The target is small ribosomal subunit protein uS10c from Rhodymeniophycidae, possibly a single domain of it: MEQTIENKVRIRLKTYEPKLLTTSCNNIINTINRTEAKIIGPMSMPTKRKIYCVLRSPHVDKDSREHFEIRIYTKIIDVHKPSSTTVDALMKLSIPAGVDVEVKI

The starting design is a 63-residue minibinder: DDEVVEAFRPYMSDREFEMFRRLVKEGDQFRSMMLLYAIQLERGIKIPQKYIDAFLEYFRENQ

Predicted starting complex, target first:
């Protein structure tokens, strides 16, 4: 008799800085690994790119345009069967500014 | 301060609800959701998904 999958938490991290994302993701994973919960991931989502062109240029000449690129990096961590110990550890975890962390249950 | 948040009051103690409201006011989606999960785990209950989904939408609208 197979137990159904219950008590699953999905953590999504978004940031503009890939080094910060990697550091934060590893910190969360290390925190969870100290407990009995099981981790699936991290899973990298396709990087979102936004390109901005000639927003503040006074030039009408076609060869004087400037381009600015913004990249949004996303990683997902699935945590299976988080215990009260896992929850306590995550509640105390310090998340750096610049990383947007969302949880879905 | 919203009906979306008040929907969770019956599923937790007054103390837990005040903590939940504080976390929501601070914009701490991460810890707000972890608190909801902890309540489900501790009491062996499932908060109706429609309330959780409405709450998640509320957060996305208020960013």
């Amino acid at each position: 008799m197979e137990q159904t999958i219950e008590n699953k938490v999905r953590i999504r991290l978004k940031t503009y800085e890939p080094k910060l994302l990697t550091t934060s993701c590893n910190n969360i994973i290390n925190t969870i690994n100290r407990t009995e919960a099981k981790i699936i991931g991290p899973m990298s989502m396709p990087t979102k790119r936004k390109i901005y062109c000639v927003l503040r240029s006074p030039h009408v000449d076609k060869d004087s345009r400037e381009h600015f690129e913004i990249r949004i990096y996303t990683k997902i961590i699935d945590v299976h069967k988080p215990s009260s110990t896992t929850v306590d550890a995550l509640m105390k975890l310090s998340i750096p500014a610049g990383v947007d962390v969302e949880v879905k249950i | 301060d919203d009906e979306v948040v008040e929907a969770f009051r019956p599923y937790m103690s007054d103390r837990e609800f005040e903590m939940f409201r504080r976390l929501v006011k601070e914009g701490d989606q991460f810890r707000s959701m972890m608190l909801l999960y902890a309540i489900q785990l501790e009491r062996g209950i499932k908060i109706p998904q429609k309330y959780i989904d409405a709450f998640l939408e509320y957060f996305r609208e208020n960013q």

The site spans a target helix bearing Val87, Leu90 and Met91, the loops on either side, and a strand from Val101 to Lys104 that leads to the terminal Ile105. The binder lays helix 3 across this largely nonpolar surface, with helix 4 beside the target's C-terminus. All structures and outcomes here come from computation, not measurement. Each trial alters the template, meaning the best design so far.

## Trial 1: Q29T+L56Q

Binder Gln29 rests against target Glu102 and hydrogen-bonds to the Val103 backbone, while binder Leu56 grazes target Val103 and Lys104. True or false: Q29T+L56Q would boost predicted affinity.

False; it stays level, and the template is kept. Thr29 only brushes target Val101, but Gln56 now bonds to the target's Val103 backbone, so one hydrogen bond may compensate for the other.

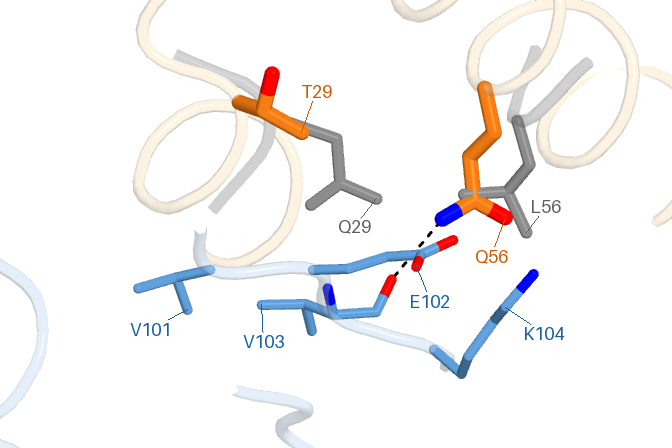
Q29T+L56Q beside target Val101 to Lys104, with old side chains gray, new ones orange and target residues blue. Throughout, dashed lines are the polar contacts of just the one model drawn; the text goes by what most predictions agree on, which may be fewer bonds.

## Trial 2: Q40Y+Q49Y

Binder Gln40 just reaches target Ile105, whose backbone hydrogen-bonds to binder Gln49. Is the Q40Y+Q49Y variant predicted to lose affinity?

Yes, predicted affinity is lost. Tyr40 bonds to the backbone of target Ile5, and Tyr49 meets target Gln3 while keeping the Ile105 bond. Binder Ile52 trades target Ile105 for Ile5, suggesting that contacts near the target's N-terminus are a poor exchange.

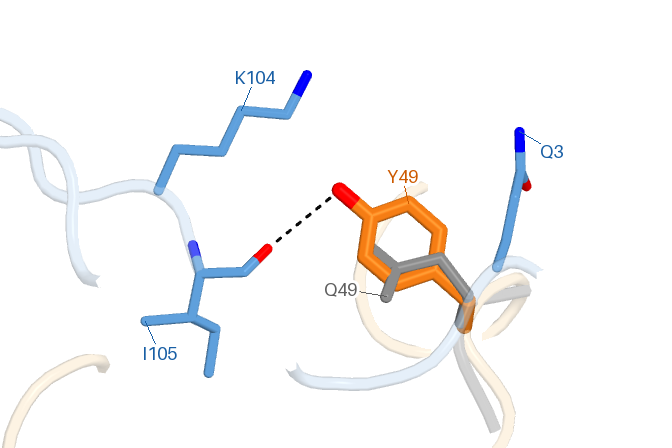
Q49Y with target Gln3, Lys104 and Ile105.

## Trial 3: Q29E+M33D+Q49H

Binder Gln29 and Gln49 bond to the target's backbone, and binder Met33 covers target Val103 and Ile105. Does the modelled Q29E+M33D+Q49H variant hold on more tightly?

Seemingly not; its predicted grip loosens sharply, and no reliable binding arrangement emerges. Forcing a charged aspartate against two nonpolar side chains is a plausible cause, though the other substitutions may contribute.

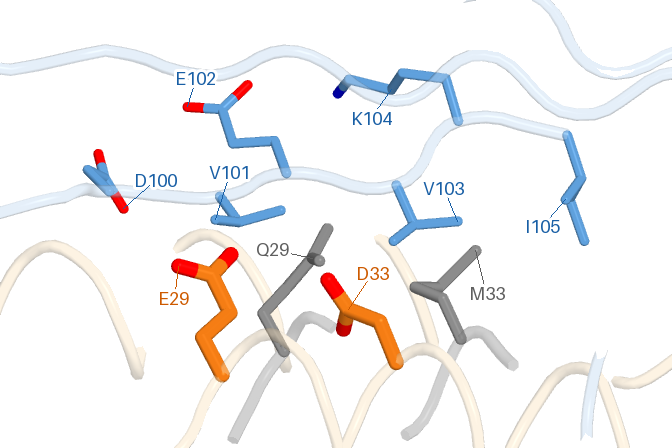
Q29E+M33D along target residues Asp100 to Ile105.

## Trial 4: L23M+I52K

Binder Leu23 skims target Met91, and binder Ile52 leans on target Ile105. True or false: L23M+I52K would raise computed affinity.

False; it stays level, and neither substitution is adopted. Met23 has no lasting contact, while Lys52 still lies against target Ile105. The hydrocarbon stem of lysine probably stands in for isoleucine.

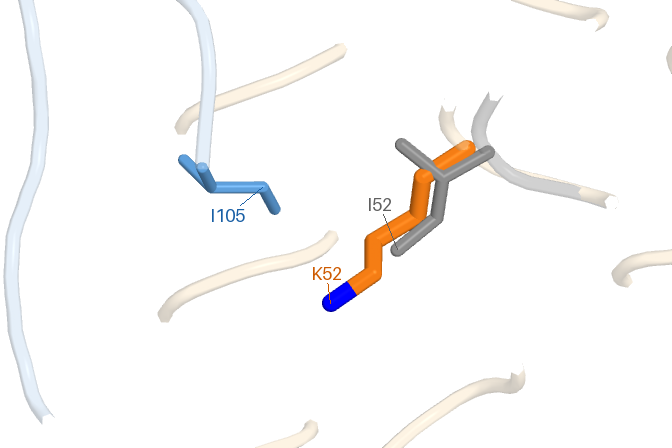
I52K next to target Ile105.

## Trial 5: F30M+M34I

Binder Phe30 sits among target Leu90, Ile95, Val101 and Val103, and binder Met34 among target Val87, Leu90, Met91 and Val103. Does F30M+M34I lose predicted affinity?

No, it gains predicted affinity and becomes the template. Met30 retains target Ile95, Val101 and Val103, and Ile34 retains Val87 and Met91. Binder Ala38 and Leu56 now settle against target Val87 and Lys104, respectively. Less bulk in the middle may let the helices seat better, though neither substitution is tested alone.

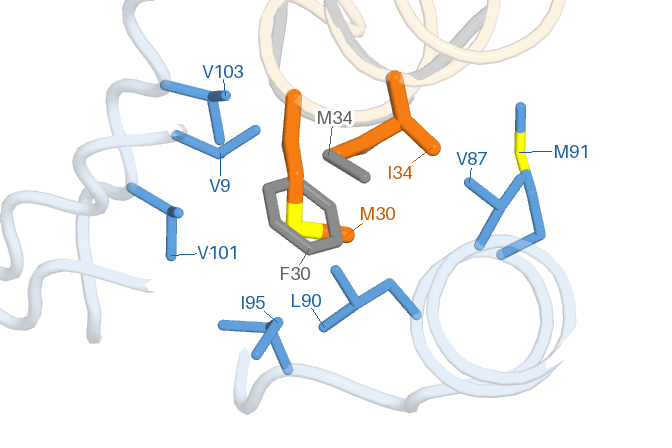
F30M+M34I among target Val87, Leu90, Met91, Ile95, Val101 and Val103.

## Trial 6: Q29E+R31K

Binder Gln29 lies along target Glu102 and Val103. Binder Arg31 rests on target Met91 and hydrogen-bonds to the Met91 and Leu93 backbones. Is Q29E+R31K expected to hold on more tightly?

Seemingly not; its modelled grip loosens, although both new residues keep the backbone bonds. Glu29 may be repelled by target Glu102, or lysine may engage the carbonyls less well than arginine's broad guanidinium group.

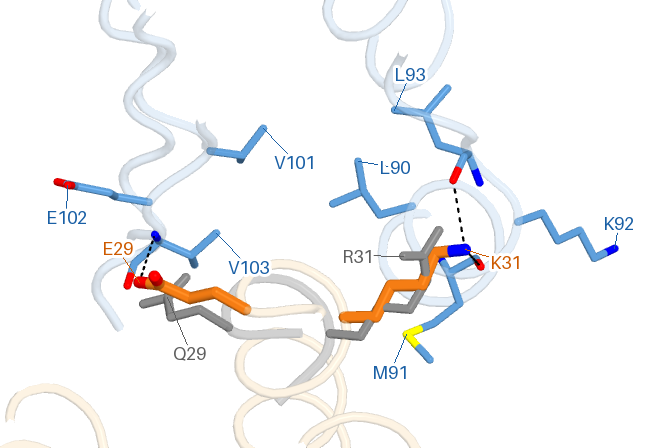
Q29E+R31K with target Met91, Leu93, Glu102 and Val103.

## Trial 7: I52L+L56I

On helix 4, binder Ile52 touches target Ile105 and binder Leu56 touches target Lys104. True or false: I52L+L56I would boost predicted affinity.

True, it goes up, and this variant becomes the template. Leu52 keeps target Ile105, Ile56 spans target Glu102 and Lys104, and binder Ile34 picks up target Leu90. Leucine and isoleucine differ only in branching, so a better fit of shape is the likely explanation.

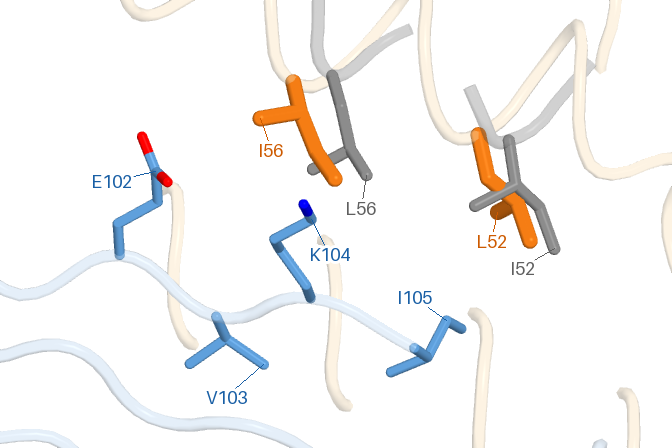
I52L+L56I beside target Glu102 to Ile105.

## Trial 8: Y37L+D53N

Binder Tyr37 nestles among target Val9, Pro82, Val87 and Ile105 and bonds to the Pro82 backbone. Binder Asp53 has no regular partner on the target. Does Y37L+D53N lose computed affinity?

No, it is preserved, and the template stays. Leu37 touches the same four target residues without the hydrogen bond, and Asn53 grazes target Lys104. Nonpolar filling seems to matter more at position 37 than the hydroxyl does.

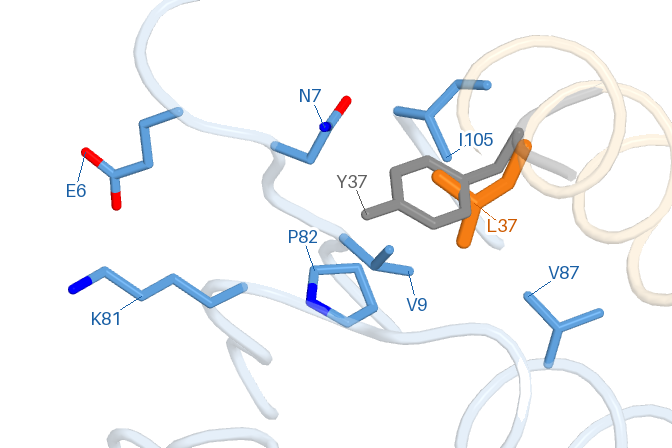
Y37L among target Val9, Pro82, Val87 and Ile105.

## Trial 9: M33I+I45Y+Q49I

Binder Met33 stretches over target Val103, Lys104 and Ile105. Binder Gln49 bonds to the Ile105 backbone, while the binder's loop residue Ile45 makes no consistent contact. Does M33I+I45Y+Q49I hold on more tightly in the prediction?

Seemingly not; its predicted grip loosens greatly. Ile33 misses target Lys104, Ile49 loses the hydrogen bond, and Tyr45 finds no partner. A short, branched side chain may suit position 33 poorly, but the three effects cannot be separated.

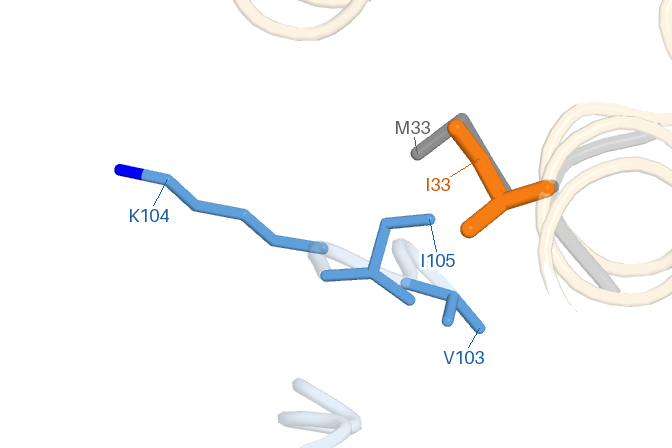
M33I against target Val103, Lys104 and Ile105.

## Trial 10: E6R+Q49N+Y58W

Binder Glu6 and Tyr58 have no persistent target contact, whereas Gln49 bonds to the backbone of target Ile105. True or false: E6R+Q49N+Y58W would lift predicted affinity.

True, it rises, and all three substitutions enter the template. None of the new residues contacts the target consistently, and the bond from position 49 disappears. The contacts do not explain this gain.

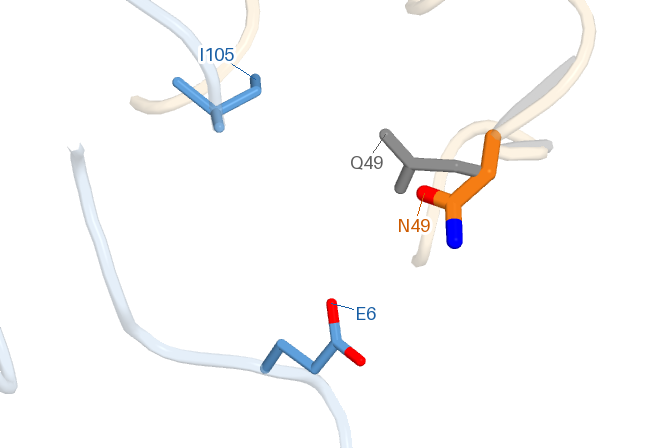
Q49N with target Glu6 and Ile105.

## Trial 11: Q29H+M30F

Binder Gln29 touches target Glu102 and bonds to the Val103 backbone, and binder Met30 meets target Ile95, Val101 and Val103. Is Q29H+M30F predicted to lose affinity?

Yes, predicted affinity falls. Phe30 regains target Leu90, but His29 leaves the strand and binder Met33 loses target Lys104. The missing hydrogen bond, the restored bulk or both may be responsible.

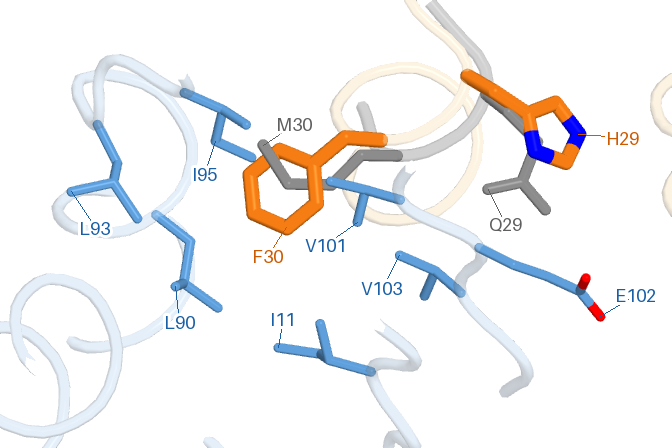
Q29H+M30F near target Leu90, Ile95, Val101, Glu102 and Val103.

## Trial 12: M33R+L52W

Binder Met33 and Leu52 share target Ile105, with Met33 also covering target Val103 and Lys104. Does the modelled M33R+L52W variant hold on more tightly?

Seemingly not; its computed grip is far weaker, and it cannot be placed with confidence. Arginine would bring charge onto a nonpolar patch, and tryptophan may crowd the same spot.

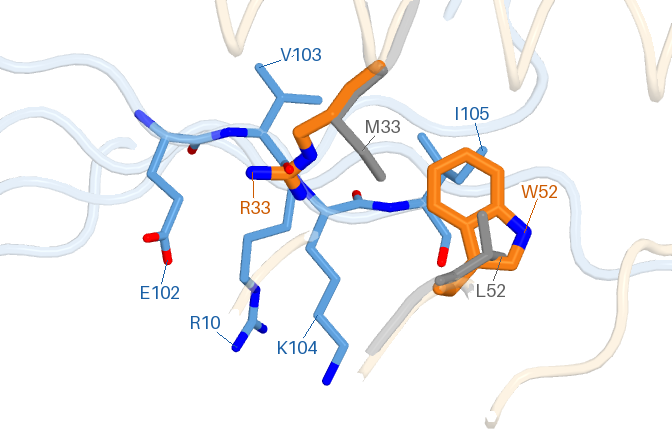
M33R+L52W overlaid on the template's pose, by target Val103, Lys104 and Ile105.

## Trial 13: L35K+Y37F

Binder Leu35 brushes target Met91, and binder Tyr37 fills the space beside target Pro82 and bonds to its backbone. True or false: L35K+Y37F would boost computed affinity.

False; it drops steeply, leaving the bound arrangement uncertain. Phenylalanine lacks the hydroxyl, but so does the leucine tolerated in trial 8. Suspicion therefore leans toward the charge of Lys35 near target Met91, though this is not isolated.

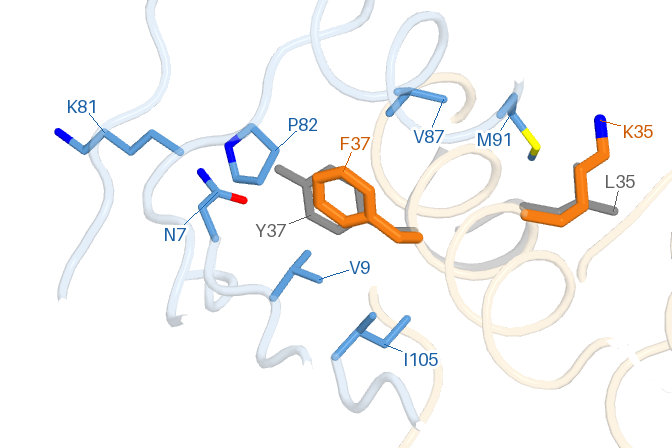
L35K+Y37F overlaid on the template's pose, with target Val9, Pro82, Val87 and Met91.

## Trial 14: R31N+L41I+K46R

Binder Arg31 bonds to the backbone of target Met91 and Leu93, while binder Leu41 and Lys46 touch target Ser83 and Ile5, respectively. Does R31N+L41I+K46R lose predicted affinity?

Yes, a great deal, and no dependable complex is modelled. Two of the substitutions are conservative, so the likeliest problem is that Asn31 is too short to reach the target's carbonyls.

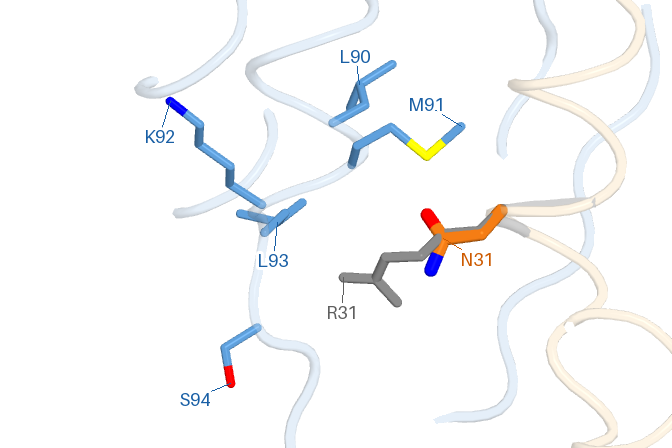
R31N overlaid on the template's pose, beside target Leu90 to Ser94.

## Trial 15: R31G+I34K

Binder Arg31 engages the end of the target helix, and binder Ile34 sits against that helix's Val87, Leu90 and Met91. Is R31G+I34K expected to hold on more tightly?

Seemingly not; its predicted grip weakens drastically, and its placement is unresolved. Glycine removes the hydrogen-bonding side chain and tends to destabilize helices, while Lys34 would bury a charge. Either could account for the loss.

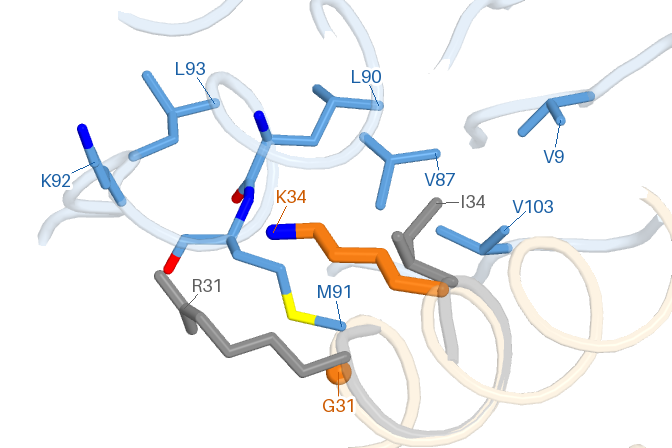
R31G+I34K overlaid on the template's pose, with target Val87, Leu90, Met91 and Leu93.

## Trial 16: R31L+I34M

Binder Arg31 and Ile34 both touch target Met91, the arginine also bonding to the target's backbone. True or false: R31L+I34M would improve predicted affinity.

False; it goes far down, with no trustworthy binding geometry. The starting design accommodates Met34, which points toward Leu31, whose side chain cannot donate hydrogen bonds.

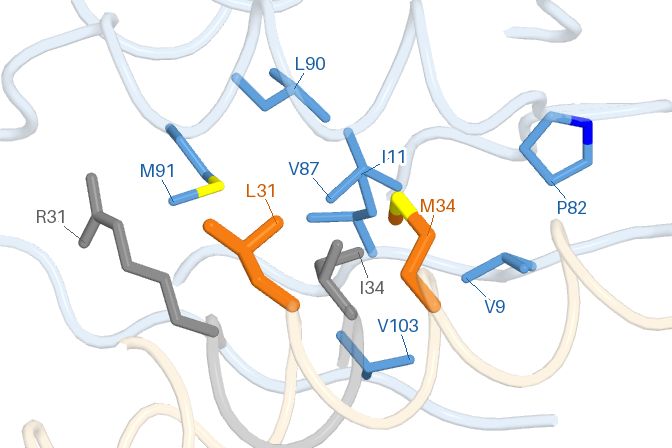
R31L+I34M with target Val87, Leu90, Met91 and Val103.

## Trial 17: R31Y+N49K

Binder Arg31 bridges the backbones of target Met91 and Leu93, while binder Asn49 has no stable contact. Does R31Y+N49K lose computed affinity?

Yes, the computed loss is large. Tyr31 still touches target Met91 but bonds only to Leu93, and Lys49 lies near the similarly charged target Lys104. Binder Ile34 and Ala38 both lose target Val87. Poorer anchoring and repulsion may together unseat helix 3.

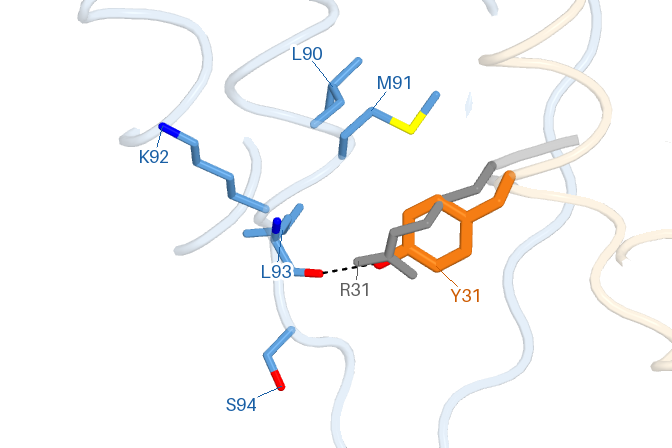
R31Y beside target Leu90 to Ser94.

## Trial 18: L36F+R60N

Binder Leu36 skims target Ile105. Binder Arg60 forms a salt bridge with target Glu102 but also lies near the positive target Arg12. Does the modelled L36F+R60N variant hold on more tightly?

Seemingly not; its predicted grip loosens. Phe36 still only skims target Ile105, and Asn60 scarcely reaches target Glu102. The salt bridge may be worth more than the neighboring repulsion costs, although Phe36 could share the blame.

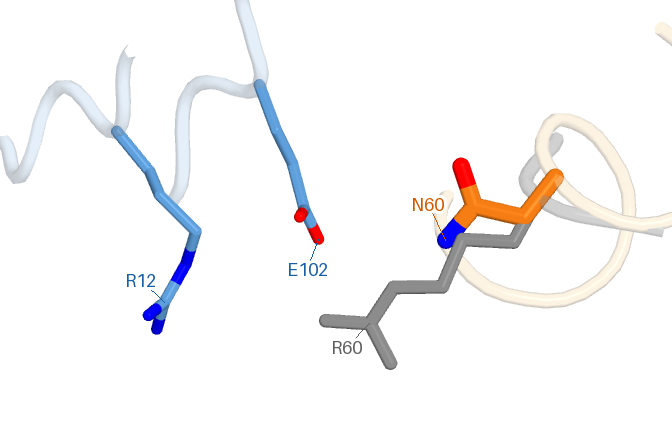
R60N with target Arg12 and Glu102.

## Trial 19: Q29N+I34K+L35F

Binder Gln29 bonds to the target strand, binder Ile34 contacts target Val87, Leu90 and Met91, and binder Leu35 grazes that same methionine. True or false: Q29N+I34K+L35F would boost predicted affinity.

False; it falls heavily, and no convincing complex is found. As in trial 15, Lys34 would face a nonpolar surface, making it the main suspect, though both trials include other substitutions.

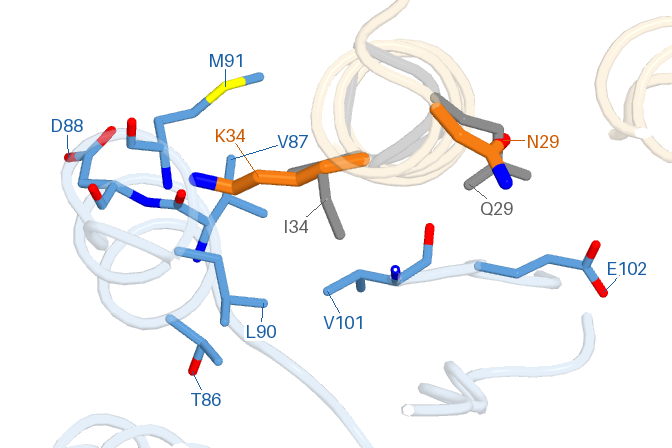
Q29N+I34K overlaid on the template's pose, with target Val87, Leu90, Met91 and Glu102.

## The final design

The best design is the template from trial 10: DDEVVRAFRPYMSDREFEMFRRLVKEGDQMRSMILLYAIQLERGIKIPNKYLDAFIEWFRENQ

It carries F30M+M34I, I52L+L56I and E6R+Q49N+Y58W. It is predicted to bind far better than the starting design, and its interface is modelled with confidence.

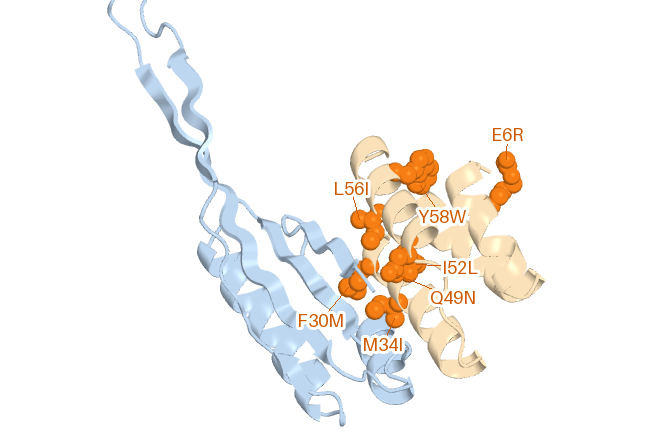
The final complex, with the target pale blue, the binder pale orange and side chains that differ from the start as orange spheres.

## What this target wants

The predictions favor a nonpolar face on binder helix 3. Met30 covers target Ile95, Val101 and Val103; Met33 covers target Val103 to Ile105; and Ile34 fits against the target helix. Binder position 37 fills the space by target Pro82, where leucine appears to serve about as well as tyrosine. On helix 4, Leu52 and Ile56 extend the packing along the target's C-terminal stretch.

Around this core, they favor long polar side chains: Arg31 for the backbone of target Met91 and Leu93, Gln29 for the backbone of target Val103, and Arg60 for target Glu102. Every variant lacking binder Arg31 fares worse, least severely the one with lysine.

The predictions disfavor variants with a charge at binder position 33, 34 or 35, and those that introduce an acid beside target Glu102 or a lysine beside target Lys104. Added aromatic bulk at the interface brings no predicted gain. Because every trial combines substitutions, these preferences are inferences, firmest where several trials agree.